The target is a four helix bundle protein from Bacteroidota.

Target sequence: MRNFKELKIWQKGFQIAINCFRITETFPQQEKFGLALQINKSGVSIPSNIAEGSSRSSDKDYNRFIEIALGSSFELETQLLIAREVKYGNQELIGNTLAILTEEEKMITAFRETLTTAEKPQAKS

Starting binder, a 93-residue minibinder: DIDYALYFEKKDGDYFIELRVYSDEFVYEGYAKEMAERIDKEAREFMKGMDVEIEVSVEKDEDGYYYVLVKLKSKTLEEFVLVNIFILVVAHQ

Folding the sequences together gives this model.
Amino acid sequence: MRNFKELKIWQKGFQIAINCFRITETFPQQEKFGLALQINKSGVSIPSNIAEGSSRSSDKDYNRFIEIALGSSFELETQLLIAREVKYGNQELIGNTLAILTEEEKMITAFRETLTTAEKPQAKS
Amino acid sequence: DIDYALYFEKKDGDYFIELRVYSDEFVYEGYAKEMAERIDKEAREFMKGMDVEIEVSVEKDEDGYYYVLVKLKSKTLEEFVLVNIFILVVAHQ
């Protein structure tokens, strides 16, 4: 479990997940089972799938979970853009989280490319 | 295949999550119970030294499917999120 905590993609994913909970804690109560639920699920899914992938013995399985993490990041980006448009949550924190998320998406994509080459990646981002 | 729903609330300085873990295999109560027991055992070991409380149970939805219900309580959001991530890793075995 401790090995994945050294991955930059995981560290960013973890921060994104924390930010999501802080963003949604100020949402209107009617969104508790709506948009807030979706944001928190997508946010936690990013670091969770990176961690799960890192526990797998094959690069193919690792890549499958990294692909899920990337998909979750695109879902979250959409959800945060919606939250920003409707003025839910701390707008500065949403903006900062979107910037981190864009960087995370690029880093996950690059990391995934290393899993599909002939060289097996070390715990690098 | 594992899916989940995650309900979050902050109340009186405490953070609460309900995590509901779903699987097609959970049409059978025995599989849900096996998952619940594994989550309970492994999460409590992982949480040693953390200020996180956990309750794990098996519940039945209105469609007759079982799900694993995990309730977490903590004063620290970071430990809370970390435990949640760990539980999802266990569930994905």
């Amino acid at each position: 479990m401790r090995n994945f905590k050294e991955l930059k993609i995981w560290q960013k994913g973890f921060q994104i997940a924390i930010n999501c909970f802080r963003i949604t804690e100020t949402f209107p109560q009617q969104e508790k089972f709506g948009l807030a639920l979706q944001i928190n699920k997508s946010g936690v899914s990013i670091p969770s799938n990176i961690a799960e992938g890192s526990s797998r013995s094959s690069d193919k399985d690792y890549n499958r979970f990294i692909e899920i993490a990337l998909g979750s990041s695109f879902e979250l980006e959409t959800q945060l853009l919606i939250a920003r448009e409707v003025k839910y949550g701390n707008q500065e924190l949403i903006g900062n989280t979107l910037a981190i998320l864009t960087e995370e998406e690029k880093m996950i994509t690059a990391f995934r490319e290393t899993l599909t080459t002939a060289e097996k990646p070390q715990a690098k981002s | 295949d594992i899916d989940y729903a995650l309900y979050f609330e902050k109340k009186d300085g405490d953070y609460f999550i309900e995590l509901r873990v779903y699987s097609d295999e959970f049409v059978y109560e025995g599989y849900a119970k096996e998952m619940a027991e594994r989550i309970d055992k492994e999460a409590r070991e992982f949480m040693k030294g953390m200020d996180v409380e956990i309750e794990v149970s098996v519940e039945k939805d209105e469609d007759g499917y079982y799900y694993v219900l995990v309730k977490l309580k903590s004063k620290t959001l970071e430990e809370f999120v970390l435990v949640n991530i760990f539980i999802l890793v266990v569930a994905h075995q």

All structures and outcomes here are computed rather than measured, and every statement about binding rests on a score for a predicted interface.

The first variant, with the binder mutations Y7V, V81F and Q93W, is far inferior by the score to the starting design, which serves as the reference. No reliable complex is predicted. In the reference, Y7 on the binder's first strand lies against target F33 and L37, V81 on its second helix sits among target F14, I18 and F21, and the terminal Q93 only grazes target E52. Valine may be too short at 7, or phenylalanine too bulky at 81, but the effects cannot be separated.

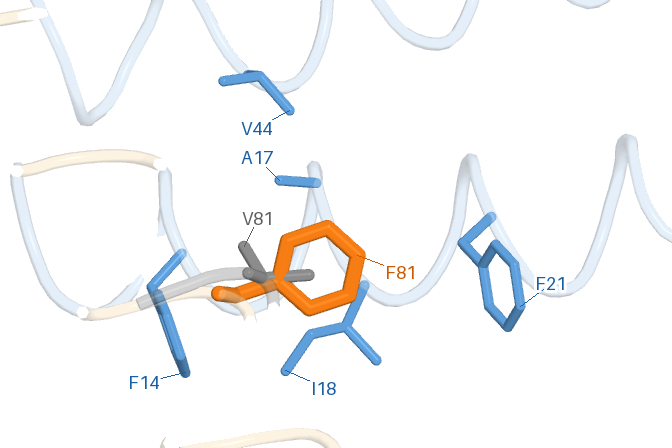
V81F beside target F14, A17, I18, F21 and V44, with the old side chain in gray, the new one in orange and target residues in blue. Only one of the repeated predictions is pictured each time, with dashes for its possible hydrogen bonds; only those that persist from model to model count as bonds in the text.

L6Q, L77R and L82I together bring a large predicted loss, again without a trustworthy pose. All three leucines meet nonpolar surface: L6 touches target F21 and V44, L77 touches target I18, F21 and R22, and L82 touches target W10 and F14. Glutamine and arginine probably suit such surroundings poorly, especially with the new positive charge near target R22.

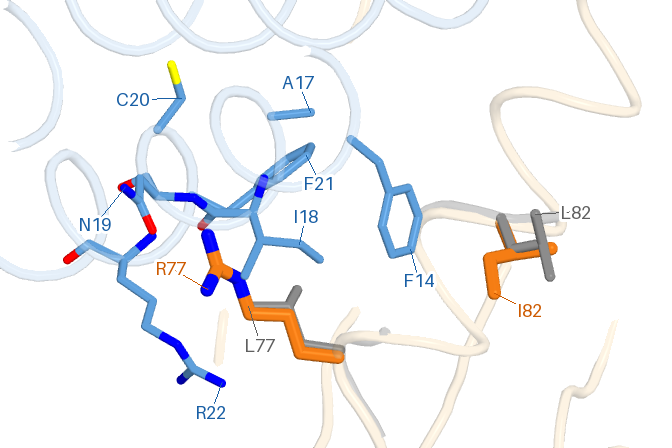
L77R and L82I, with the variant overlaid on the earlier design's pose, near target F14, I18, F21 and R22.

The single mutation A5D is predicted to boost binding, and this variant becomes the reference. A5, on the first strand, has no lasting contact with the target, whereas the aspartate just reaches target K41. Attraction between their opposite charges is a plausible cause, although the contact is marginal. The gain comes despite the loss of a backbone hydrogen bond between binder H92 and target R56.

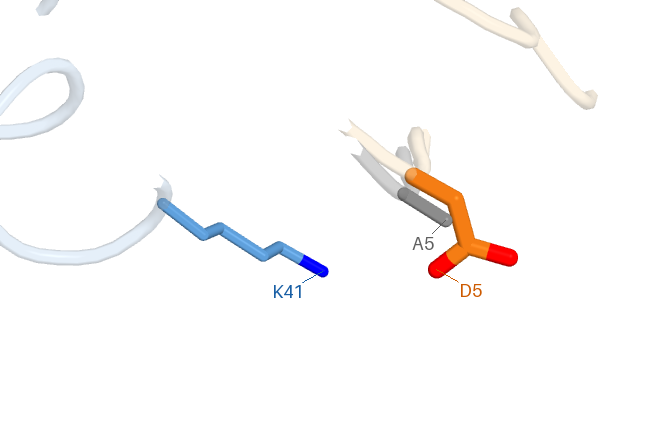
A5D and target K41.

With Y22F and H92R, predicted affinity is essentially unchanged, and neither mutation is kept. Position 22, on the second strand, stays clear of the target. Near the end of the second helix, arginine preserves the histidine's contact with target E52 and adds a hydrogen bond to target S48, while binder Y4 gains one to the backbone of target K41. These added bonds bring no net benefit in this pairing.

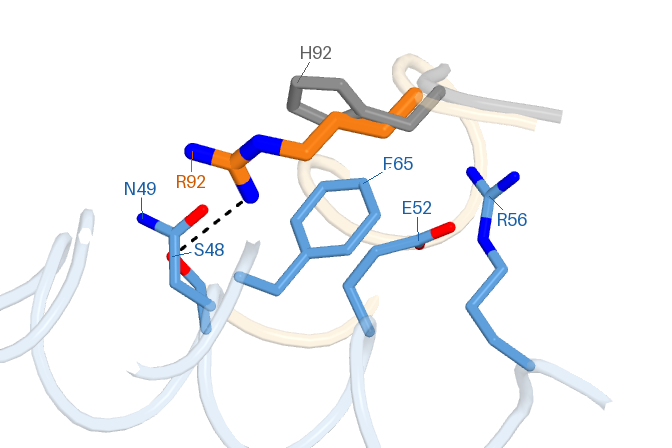
H92R among target S48, N49, E52, R56 and F65.

The combination of D5N, I85A and L88G is computed to be highly unfavorable. The binder can no longer be placed with confidence. In the reference, I85 fits against target F14, P47 and S48, and L88 also rests on S48. Truncating both removes much of the helix's packing surface, and glycine tends to destabilize helices. Either could matter, as could neutralizing D5 near target K41.

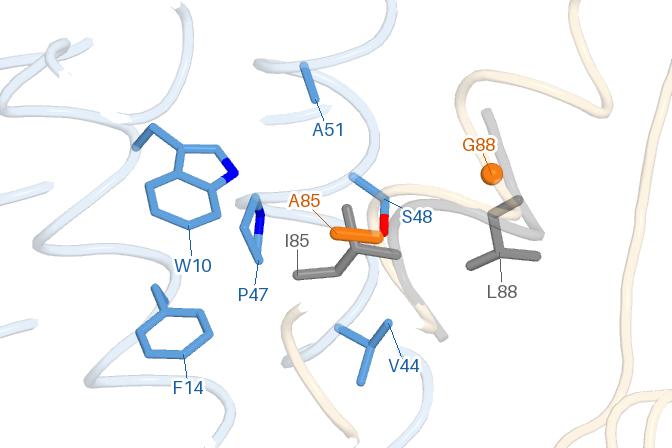
I85A and L88G facing target W10, F14, V44, P47, S48 and A51.

Predicted affinity rises with Y4F, N84L and F86Y, and all three pass into the reference. On the second helix, N84 only brushes target V44, whereas leucine packs against it, a sensible match of two nonpolar side chains. F4 retains the tyrosine's packing and backbone hydrogen bond with target K41, and position 86 gives up a faint contact with target M1. N84L offers the most evident explanation, but it is not tested alone.

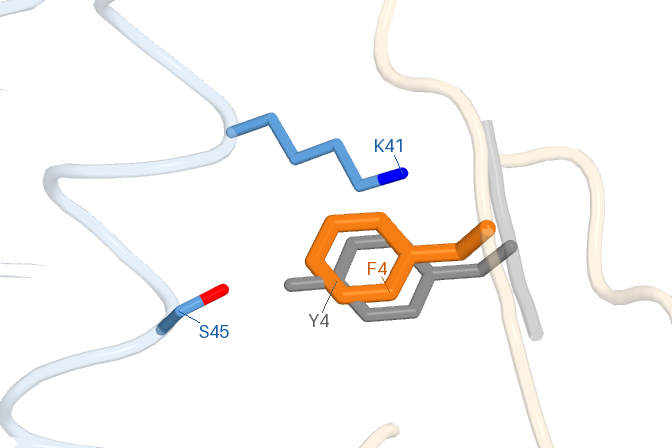
Y4F next to target K41 and S45.

K10Y with L84F is predicted to diminish binding sharply. K10, on the first strand, forms a salt bridge with target E25, which tyrosine hardly reaches. F84 touches target F21 as well as V44, but the neighboring packing shifts: binder L6 trades target F21 for L37, and binder Y7 loses L37. The missing charge pair, crowding by the larger ring, or both may be responsible.

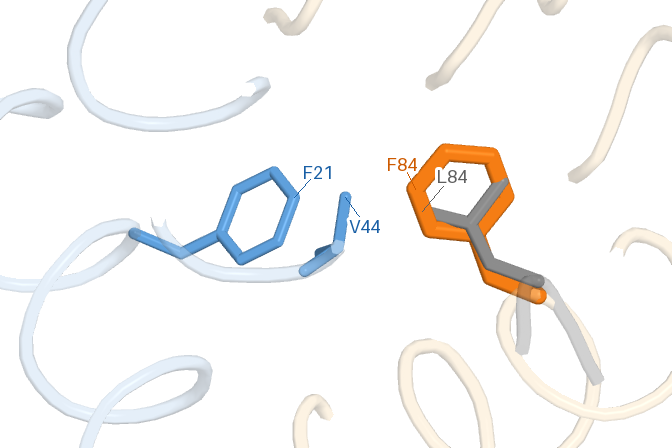
L84F with target F21 and V44.

Q93H alone leaves the score about level and is not adopted. The terminal glutamine has no persistent target contact in this reference, while histidine makes hydrogen bonds to target E52 and S55. Such bonds at an exposed chain end may do little more than replace bonds to water.

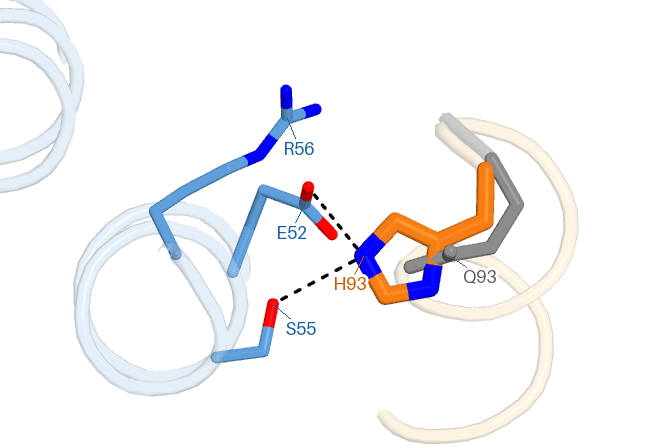
Q93H near target E52, S55 and R56.

A large predicted loss follows V81Q and L88A. This variant has no dependable binding pose. Glutamine puts a longer, polar side chain where valine meets the hydrophobic target residues F14, I18 and F21, and alanine removes most of the side chain that rests on target S48. Burying an amide is likely to be costly, though the shortening at 88 may contribute too.

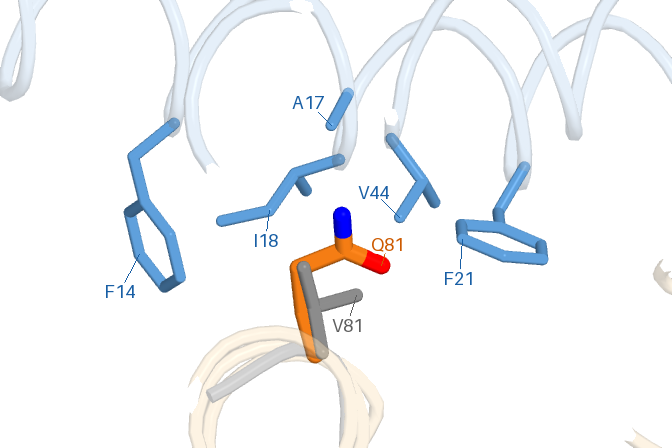
V81Q amid target F14, A17, I18, F21 and V44.

F8Q and I85R make a variant that is far inferior by the score. The prediction fails to settle on a credible complex. F8 normally lies across target F21 and E25, and I85 against target F14, P47 and S48. Both the strand and the helix thus exchange a hydrophobic contact for a polar or charged group, which probably fits this largely nonpolar face badly.

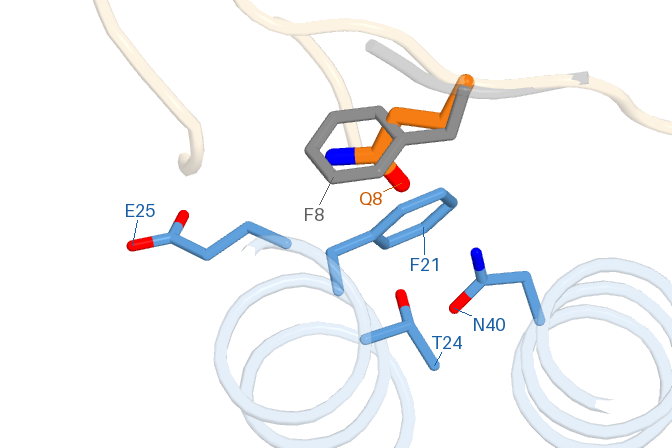
F8Q, with the variant superimposed on the earlier design's pose, near target F21, T24, E25 and N40.

M47A with H92R yields a predicted gain, and both are carried forward in a new reference. Position 47, on the first helix, makes no steady target contact before or after. R92 again hydrogen bonds to target S48 and packs against E52, where its positive charge is well suited. Elsewhere, binder F4 and L88 gain contact with target V44 and binder L84 with target F21, while binder E78 leaves target I18. The closer hydrophobic packing may account for the gain. Since H92R made no difference alongside Y22F in an earlier background, it cannot take the credit alone.

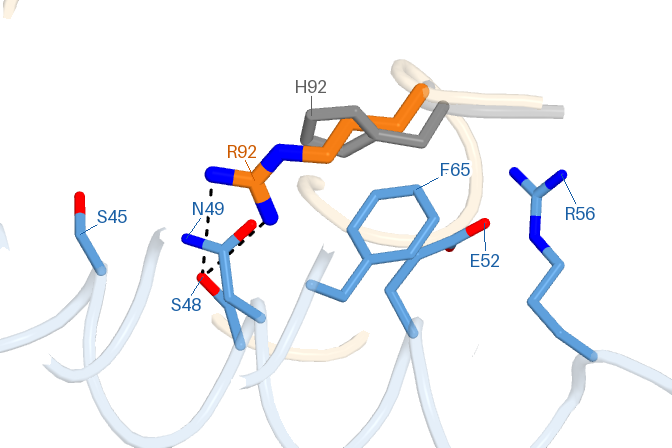
H92R with target S45, S48, N49, E52, R56 and F65.

On its own, F8L is computed to be unfavorable. Leucine still touches target F21 but loses the phenylalanine's packing against target E25, and binder L88 slips away from target V44. Hydrophobicity therefore seems insufficient at position 8, where the breadth of an aromatic ring may be needed to span F21 and E25.

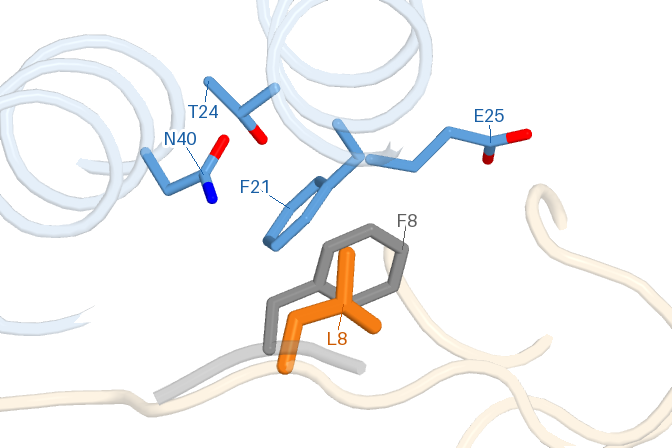
F8L opposite target F21, T24, E25 and N40.

E34K, I87V and Q93H are together predicted to be neutral, so the reference stands. Positions 34 and 87, on the first and second helices, do not engage the target with either side chain. H93 turns a glancing contact with target E52 into a hydrogen bond, again without evident benefit.

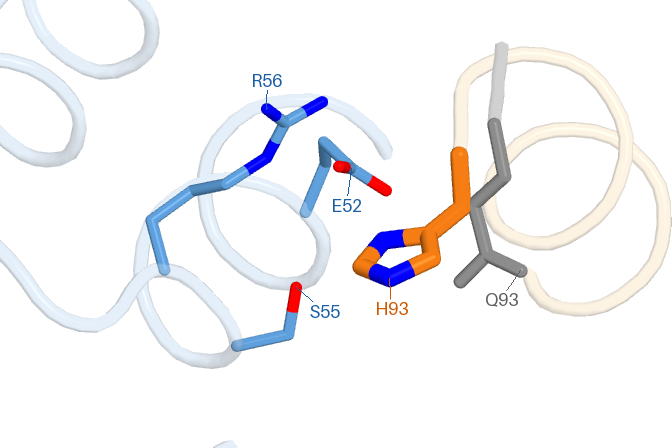
Q93H alongside target E52, S55 and R56.

Combining E34K and Q93H with V81A also produces no appreciable change in predicted binding. K34 remains off the interface, and H93 bonds to target E52 as before. A81 keeps the contact with target F14 but no longer reaches I18 or F21. From this variant alone, it is unclear whether that lost packing is harmless or offset by the other mutations.

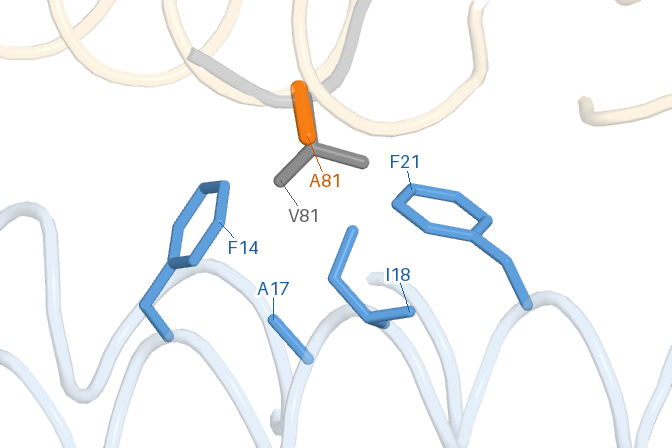
V81A facing target F14, A17, I18 and F21.

V81A by itself is on a par with the reference by the score, and valine is retained. Alanine again touches only target F14, and binder L84 loses target V44, so the contacts do not explain the tolerance. The result does show that a smaller nonpolar residue is acceptable at 81, in contrast to the larger phenylalanine and glutamine, each of which appears only in a combination with a large predicted loss.

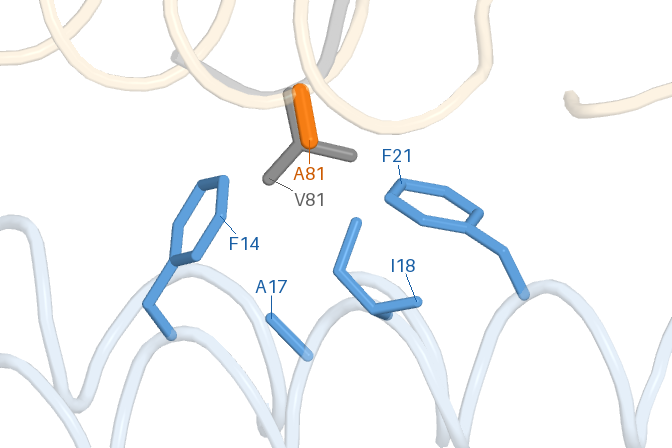
V81A as a single mutation, with target F14, A17, I18 and F21.

Introduced alone into the present reference, Q93H neither raises nor lowers predicted affinity noticeably. The hydrogen bond to target E52 reappears in place of the glutamine's slight touch. Its recurrence without any gain suggests that this terminal position adds little to the interface.

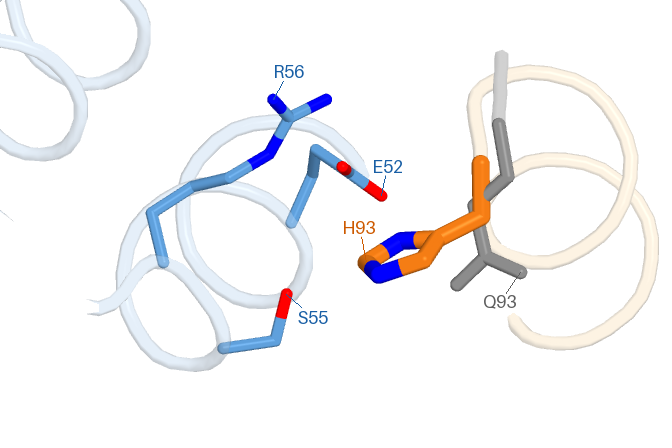
Q93H as a single mutation, with target E52, S55 and R56.

The pair F16Y and V81A is computed to be about as favorable as the reference and is not retained. Position 16, on the second strand, has no regular contact with the target, with or without the hydroxyl. A81 repeats its earlier pattern, holding target F14 and releasing I18 and F21, while binder L84 again loses target V44.

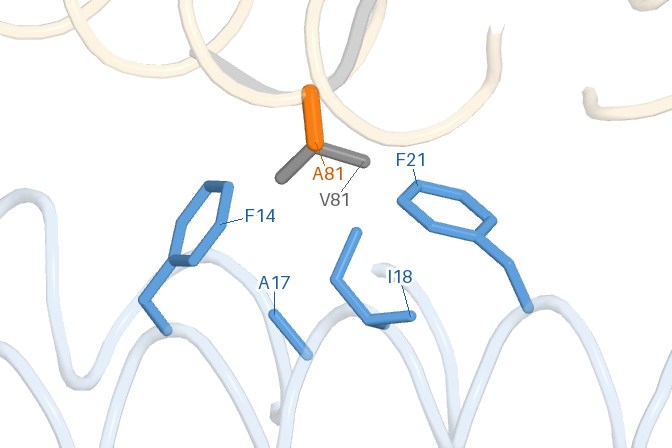
V81A near target F14, A17, I18 and F21.

Predicted affinity falls with F4Y and R92H, which restore two starting residues. Y4 keeps its interactions with target K41 but not the packing on V44, and H92 stays against target E52 without the hydrogen bond to S48. Binder L84 also loses target F21 and binder L88 loses V44, while binder E78 regains target I18. This reverses the contact changes seen with M47A and H92R even though A47 remains. It supports keeping F4 and R92 together, without revealing their separate shares.

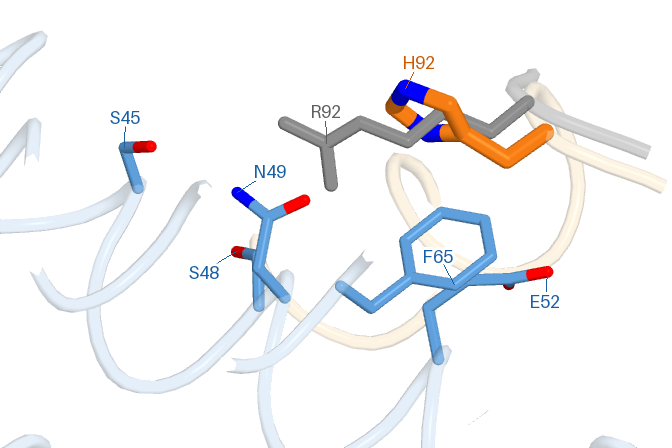
R92H among target S45, S48, N49, E52 and F65.

F8Y, Y15E and I17V amount to neither a predicted gain nor a loss, and the reference is kept. Y8 preserves the aromatic packing on target F21 and E25 and adds a hydrogen bond to E25. On the second strand, however, E15 places a negative charge near that same glutamate, where tyrosine made only light contact, and V17 scarcely reaches target F21, on which isoleucine packs. Binder L6 also loses target N40, and binder L84 loses target V44. Helpful and harmful effects may cancel, or all may be small.

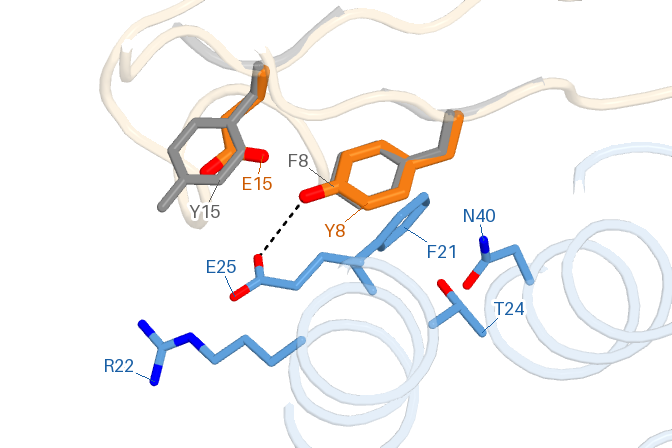
F8Y and Y15E with target F21, R22, T24, E25 and N40.

The best design overall is the reference established by M47A and H92R, which also carries Y4F, A5D, N84L and F86Y. It is far superior to the starting design by the score, and its interface is predicted with confidence.

Final binder: DIDFDLYFEKKDGDYFIELRVYSDEFVYEGYAKEMAERIDKEAREFAKGMDVEIEVSVEKDEDGYYYVLVKLKSKTLEEFVLVLIYILVVARQ

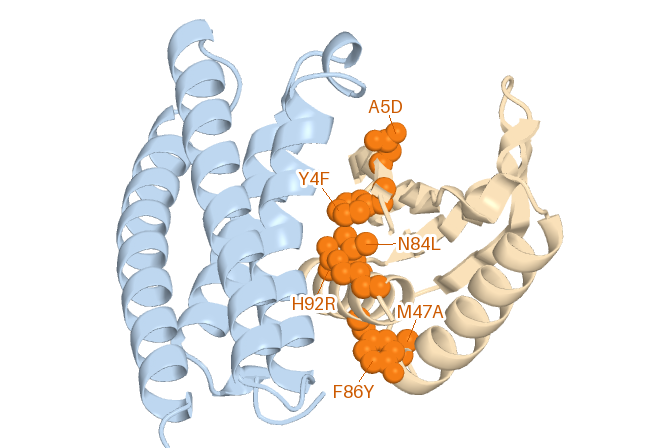
The whole final complex, with the target in pale blue, the binder in pale orange and the side chains that differ from the start as orange spheres.

Against this target, the predictions favor a binder that covers the hydrophobic surface around target F14, I18, F21 and V44 with one helix and an adjacent strand. On the binder's helix, that means aliphatic side chains at 77, 82, 84, 85 and 88, with a small nonpolar residue, valine or alanine, at 81. On the strand, it means F4, L6, Y7 and an aromatic ring at 8, where leucine is predicted to be weaker. Most of these preferences are inferred from combined mutations, with direct evidence only at 8 and 81.

Around this core, the predictions favor complementary charge: binder D3 and D5 near target K41, binder E9 at target K32, binder K10 at target E25, binder E78 at target R22, and binder R92 beside target S48 and E52. Of these, only D5 is supported by a single mutation. The changes to avoid are those that accompany large predicted losses: polar or charged groups in the core, bulky rings at 81 or 84, truncation at 85 and 88, and removal of the lysine at 10. Extra hydrogen bonds from the terminal residue bring no predicted advantage.